# Interface mutations in a minibinder against TsaE

The target is the alphaproteobacterial tRNA threonylcarbamoyladenosine biosynthesis protein TsaE: MSAGAAEMDTAGLRLKDLVATQALAQRLAPLLRRGDVLALGGDLGAGKTTFAQFLLQALGVEGDITSPTFTLVQVYETARFPVYHFDWYRLKAPQEVEEIGFDEACAEGVAVVEWPEKAAAYLPRDSLSLRFFLDQDGAHRVRIEATGQWVHRLEEMPNADGS

The starting design is an 88-residue minibinder: SREALERAIERLRRALPGLLLAYAKAHGRVAQAIREGSSSRLEEVAREIVRLARERPELFDLIVEALLLDGDPRIREFARYVEREARR

Every structure and effect reported here is computed, not measured.

The site on TsaE comprises a loop (Phe70 to Leu72), a sheet surface (Val73, Val75, Glu77, Tyr84), an acidic, mostly helical stretch (Glu96 to Glu108) and an outer loop (Glu62, Gly63). Binder helix 1 runs from the Phe70 loop to the acidic stretch, and helix 2 crosses the sheet toward the outer loop. Each candidate is made from the current lead, initially the starting design, and replaces it only if predicted to bind better.

## The sheet and its flanking loops

The first candidate combines Gly28Thr and Arg35His. Binder Gly28 grazes target Val75 and Glu77, while Arg35 rests on target Glu62. This variant is predicted to be a weaker binder than the starting design. Thr28 packs against target Val75 and hydrogen-bonds to its backbone, and His35 shifts to target Gly63. These contacts do not explain the decline.

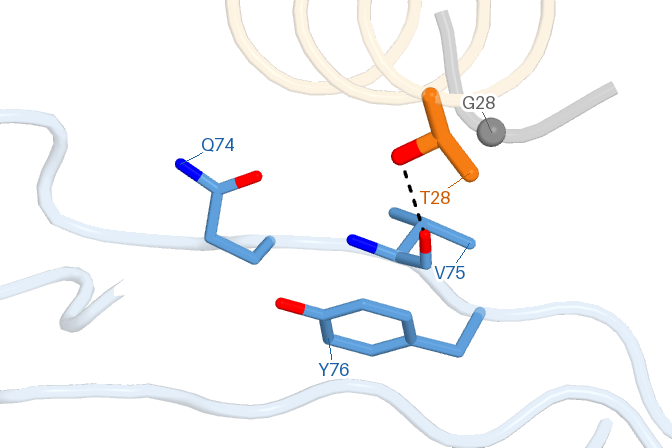
Gly28Thr is shown with the old residue in gray, the new side chain in orange, and target Gln74, Val75 and Tyr76 in blue. Each close-up shows one of several predicted models, with close polar atoms joined by dashes; the text goes by what most predictions agree on, which may be fewer bonds.

Next, Ile9Met alters a contact with target Thr71, and Gly28Asp replaces the glycine beside the sheet. Predicted affinity turns out lower. Met9 still touches Thr71, while Asp28 meets target Val75 and hydrogen-bonds to the Glu77 backbone. Placing a carboxylate near that glutamate may cost more than the bond returns.

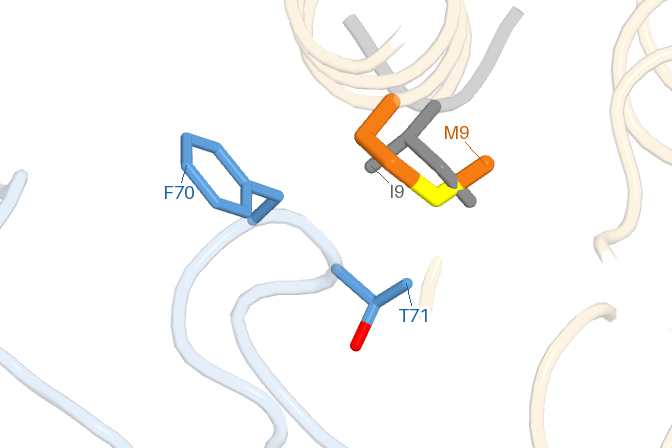
Ile9Met is shown with target Phe70 and Thr71.

Glu6Met changes a residue lying against target Phe70, and Ala31Ser one with no lasting target contact. With both, the modelled complex appears more stable, and the candidate becomes the current lead. Met6 touches target Phe70 and Arg90, while Ser31 stays off the interface. A flexible nonpolar chain plausibly suits the aromatic ring better than a carboxylate, although neither mutation is tested alone.

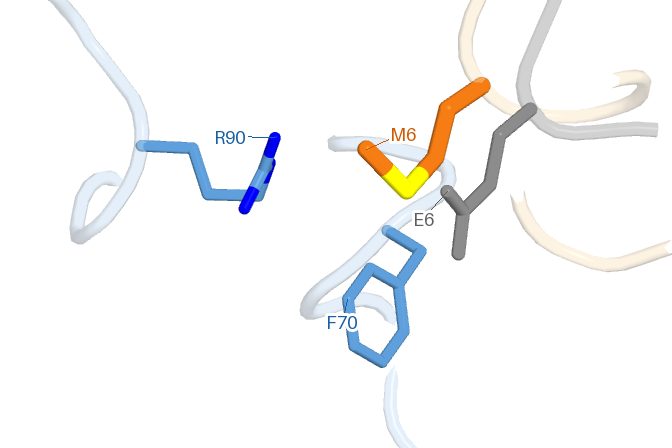
Glu6Met is shown with target Phe70 and Arg90.

Met6Glu reverts that Phe70 and Arg90 contact, while Arg35Pro removes an arginine that touches target Glu62 and hydrogen-bonds to its backbone. Predicted binding trails the current lead by a wide margin. No reliable binding mode emerges. Proline may disrupt helix 2, compounding any loss of methionine packing.

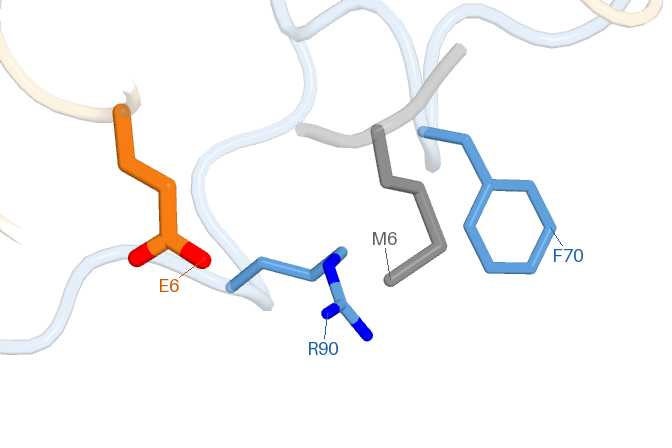
Met6Glu is laid onto the earlier design's pose, beside target Phe70 and Arg90.

## The acidic stretch and the Phe70 loop

Pro17Arg, in the loop between binder helices 1 and 2, comes with Val30Ala in helix 2. Neither original residue touches the target consistently. The variant is predicted to be a stronger binder and becomes the current lead. Arg17 brushes target Glu98, Glu99 and Asp103, and binder Gly18 gains a backbone-to-backbone hydrogen bond with Glu99. Binder Arg29 picks up target Glu77, while binder Leu20 leaves target Val73. Complementary charge and a freer loop may both help, though Val30Ala could also contribute.

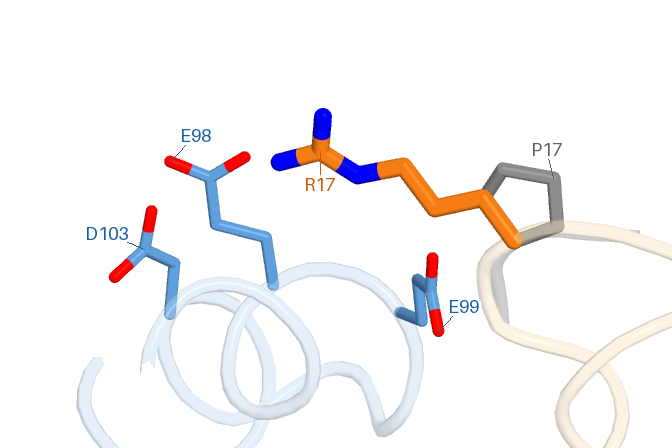
Pro17Arg is shown with target Glu98, Glu99 and Asp103.

Arg2Leu and Ile9Leu both fall in helix 1, where Arg2 lies on target Phe70 and Ile9 on target Thr71 and Leu72. Computed affinity turns out much lower. The binder cannot be placed with confidence. Both replacements are nonpolar, which suggests that hydrophobicity alone does not satisfy this loop.

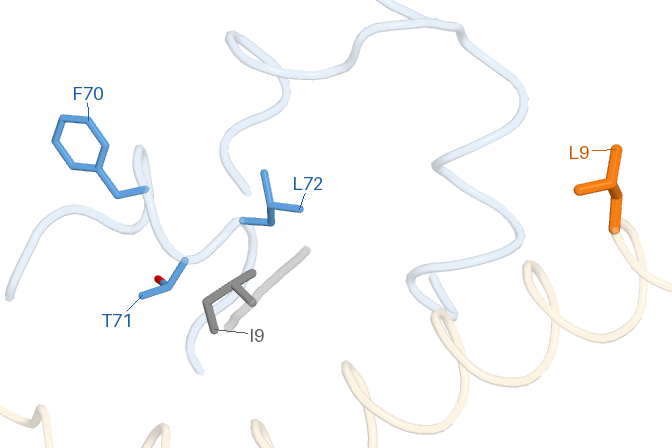
Ile9Leu is laid onto the earlier design's pose, beside target Phe70, Thr71 and Leu72.

## The helix 2 face and its neighbours

Leu20Met changes the residue set against target Leu72 and Ile100, and Arg29His the one against target Glu77. The predicted complex appears far less stable than the current lead. Its geometry is uncertain, but the loss of leucine's branched shape or of arginine's charge could be responsible.

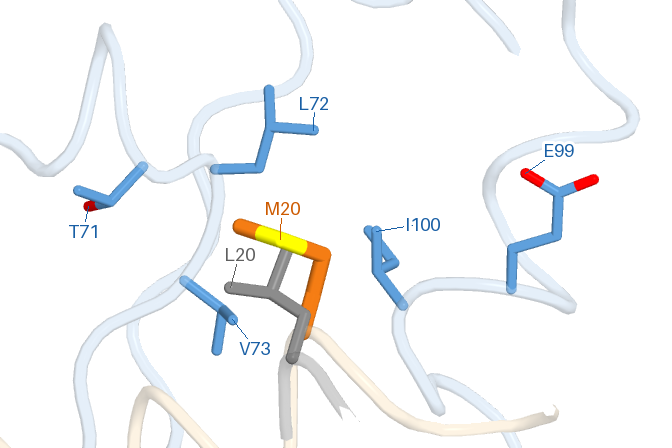
Leu20Met is shown with target residues including Leu72, Val73 and Ile100.

Arg2Leu, at the target Phe70 contact, is now paired with Lys25Arg. Binder Lys25 lies across target Val75 and Tyr84 and forms salt bridges with Glu104 and Glu108. Modelled binding falls far behind the current lead. Arg25 keeps the packing and the Glu108 bridge and hydrogen-bonds to Tyr84, but loses the Glu104 bridge. Leu2 disengages, and binder Ile9 loses target Leu72, so the damage may lie in either helix.

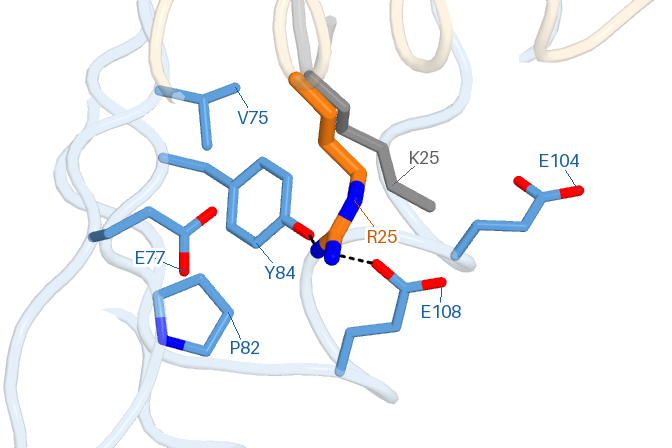
Lys25Arg is shown with target residues including Val75, Tyr84, Glu104 and Glu108.

Arg2Met and Arg35Asn replace the arginines on target Phe70 and Glu62, respectively. The variant is expected to be a much weaker binder. Neither new residue holds a contact, and binder Ile9 and Arg13 lose their packing with target Leu72 and Glu96. Binder Leu20 regains target Val73 and binder Gln32 hydrogen-bonds to the target Glu77 backbone, apparently too little to offset loosening at both ends of the interface.

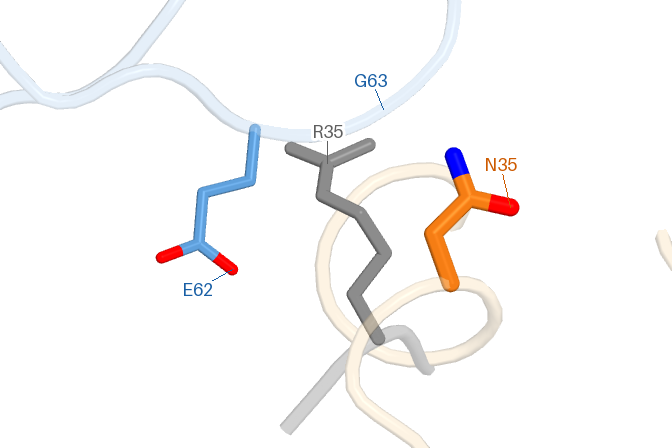
Arg35Asn is shown with target Glu62 and Gly63.

Ile9Leu, facing target Thr71 and Leu72, returns with Lys25Tyr, at the lysine that bridges target Glu104 and Glu108. Predicted affinity is much lower, and no dependable structure results. Tyrosine cannot form those salt bridges, and leucine's different branching may also matter.

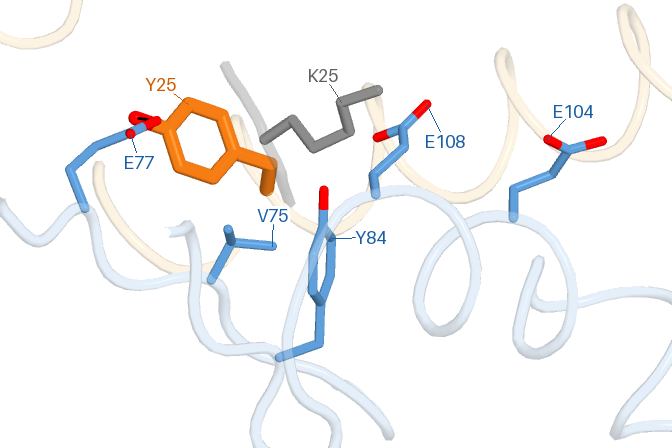
Lys25Tyr is shown with target Val75, Glu77, Tyr84, Glu104 and Glu108.

Leu21Ile alters a residue nestled among target Tyr84, Gly101, Glu104 and Ala105, while Gly28Val alters one that skims target Val75. The computed complex appears far less stable, with no well-defined arrangement. Both new side chains branch next to the backbone, which may crowd the target where helix 2 approaches closely.

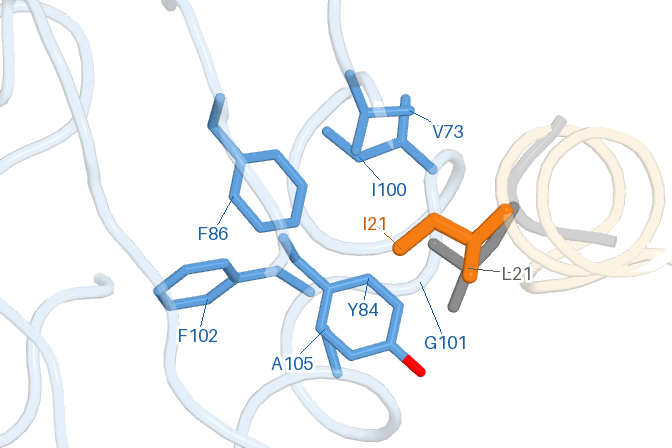
Leu21Ile is shown with target residues including Tyr84, Gly101 and Ala105.

## Contacts around Glu99

Arg17Pro reverts the loop residue near target Glu98, Glu99 and Asp103, and Arg35Pro replaces the partner of target Glu62. Predicted binding trails the current lead badly, and the binder's position is unresolved. The prolines may distort the loop and helix 2, besides removing positive charge near acidic surfaces.

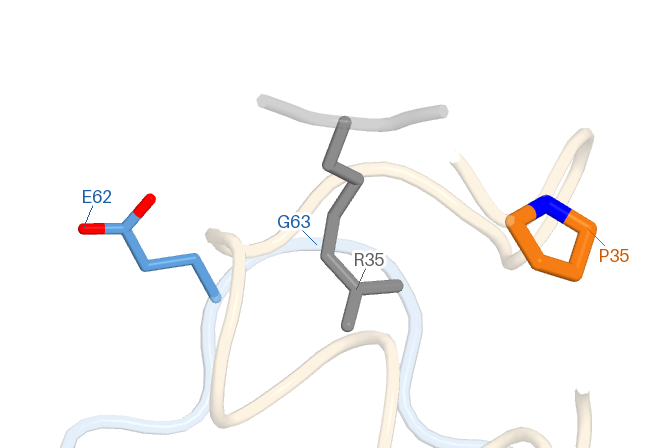
Arg35Pro is laid onto the earlier design's pose, beside target Glu62 and Gly63.

Arg13Ser is combined with Arg29His. Binder Arg13 touches target Ile100 and forms salt bridges with Glu96 and Glu99, while Arg29 rests on target Glu77. The variant is predicted to be a far weaker binder, and its contacts cannot be assigned. Serine has neither the reach nor the charge for those bridges, although Arg29His may share the cost.

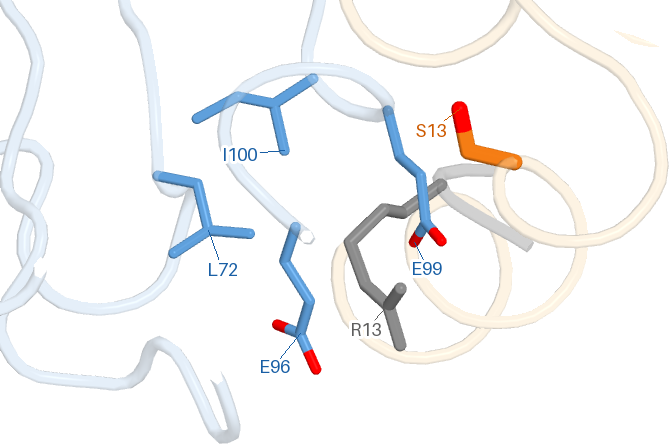
Arg13Ser is shown with target Leu72, Glu96, Glu99 and Ile100.

Leu16Phe changes a loop residue in marginal contact with target Glu99, and Leu21Lys the leucine against target Tyr84, Gly101, Glu104 and Ala105. Computed affinity turns out much lower, with no trustworthy docking geometry. Partly burying a charge at position 21 is a plausible penalty even beside a glutamate, and phenylalanine's bulk may add to it.

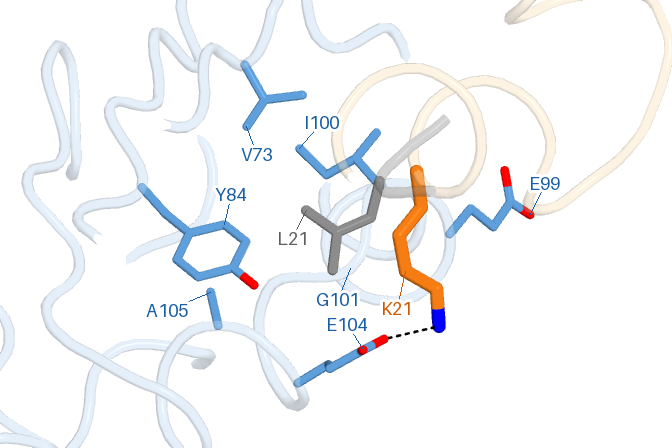
Leu21Lys is shown with target residues including Tyr84, Gly101, Glu104 and Ala105.

## The rim of the interface

Arg2Asp reverses the charge beside target Phe70, while Arg29Lys conserves it beside target Glu77. The modelled complex appears less stable than the current lead. Both new residues keep those partners, and binder Leu20 and Leu21 gain target Val73, but binder Gly18 loses its hydrogen bond to target Glu99. The binder may have settled into a less favorable position.

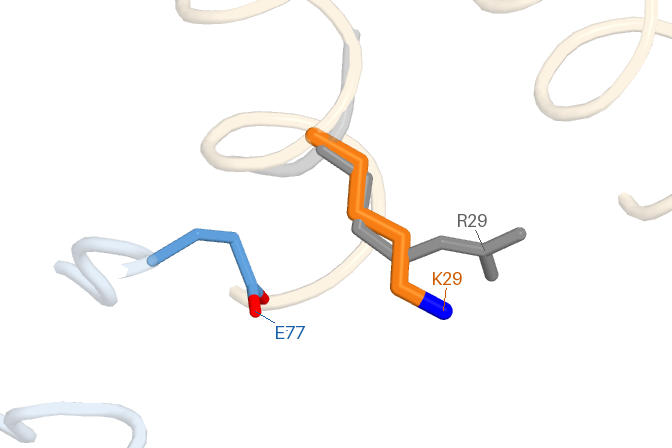
Arg29Lys is shown with target Glu77.

Ala24Pro replaces a small residue against target Val73, and Arg35Lys the arginine bonded to the target Glu62 backbone. Predicted binding falls far short of the current lead. The binder adopts a different pose, in which neither new residue keeps a contact. A proline within helix 2 probably distorts the binding face, though its effect is not isolated.

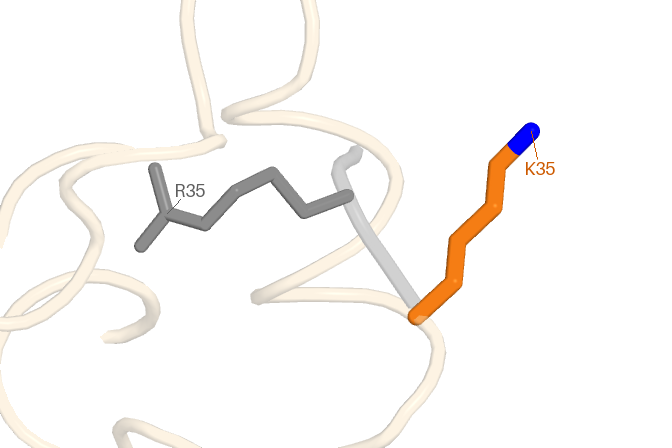
Arg35Lys is shown with the old binder laid onto the new pose and no target residue close enough to draw.

Arg35His, again at the target Glu62 contact, is paired with Asp72Ser, at a binder loop position with no persistent target contact. The variant is predicted to be a stronger binder and becomes the current lead. His35 lies against target Glu62 and Gly63, Ser72 stays unengaged, and binder Arg29 loses target Glu77. The ring may fit the outer loop well, and removing an aspartate may ease repulsion from the acidic site. Because Arg35His fares worse alongside Gly28Thr in the starting design, the result appears to depend on the accompanying mutations.

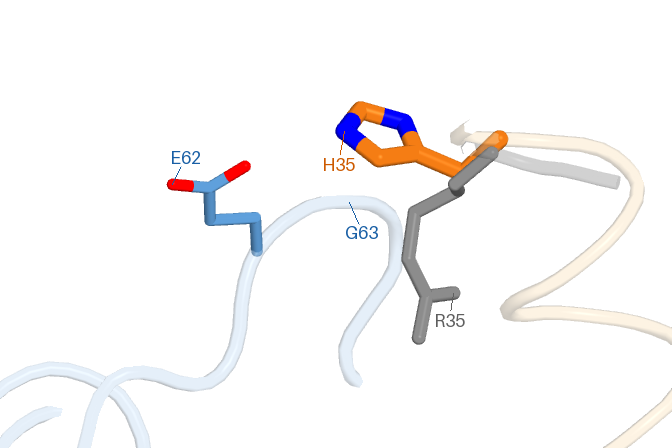
Arg35His is shown with target Glu62 and Gly63.

## The whole interface

The best design carries Glu6Met, Pro17Arg, Val30Ala, Ala31Ser, Arg35His and Asp72Ser, and is predicted to bind far better than the start: SREALMRAIERLRRALRGLLLAYAKAHGRASQAIHEGSSSRLEEVAREIVRLARERPELFDLIVEALLLDGSPRIREFARYVEREARR

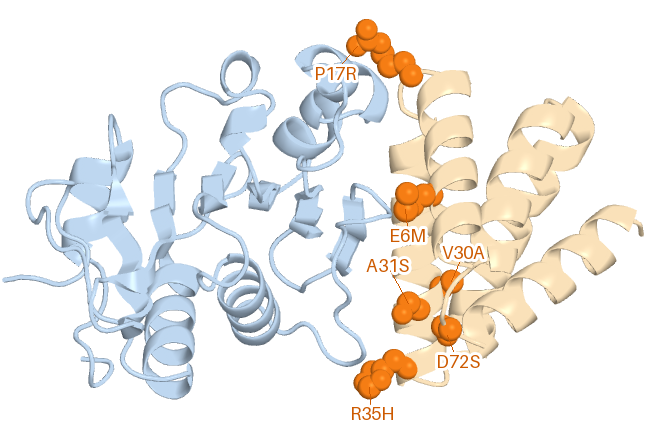
The final complex is shown with the target in pale blue, the binder in pale orange and the side chains that differ from the start as orange spheres.

The predictions favor a nonpolar binding face bordered by positive charge, although paired mutations make each positional preference an inference. On helix 1, they favor Arg2 and a nonpolar Met6 against target Phe70, with Leu5 and Ile9 along the same loop. On helix 2, they favor Leu20 against target Leu72 and Ile100, Leu21 against target Tyr84, and small residues, Ala24 and Gly28, over the sheet.

The target's acidic stretch is best matched by long basic side chains: binder Arg13 for Glu96 and Glu99, and binder Lys25 for Glu104 and Glu108. Between them, the favored loop carries Arg17 and lets the Gly18 backbone bond to target Glu99. At the rim, binder Gln32 meets target Glu77, and histidine or arginine at position 35 reaches the outer loop.

The predictions disfavor candidates that put proline in helix 2, enlarge Gly28, or replace Arg2, Arg13, Lys25 or Arg29. Even conservative nonpolar exchanges at binder positions 9, 20 and 21 appear only in candidates predicted to bind more weakly.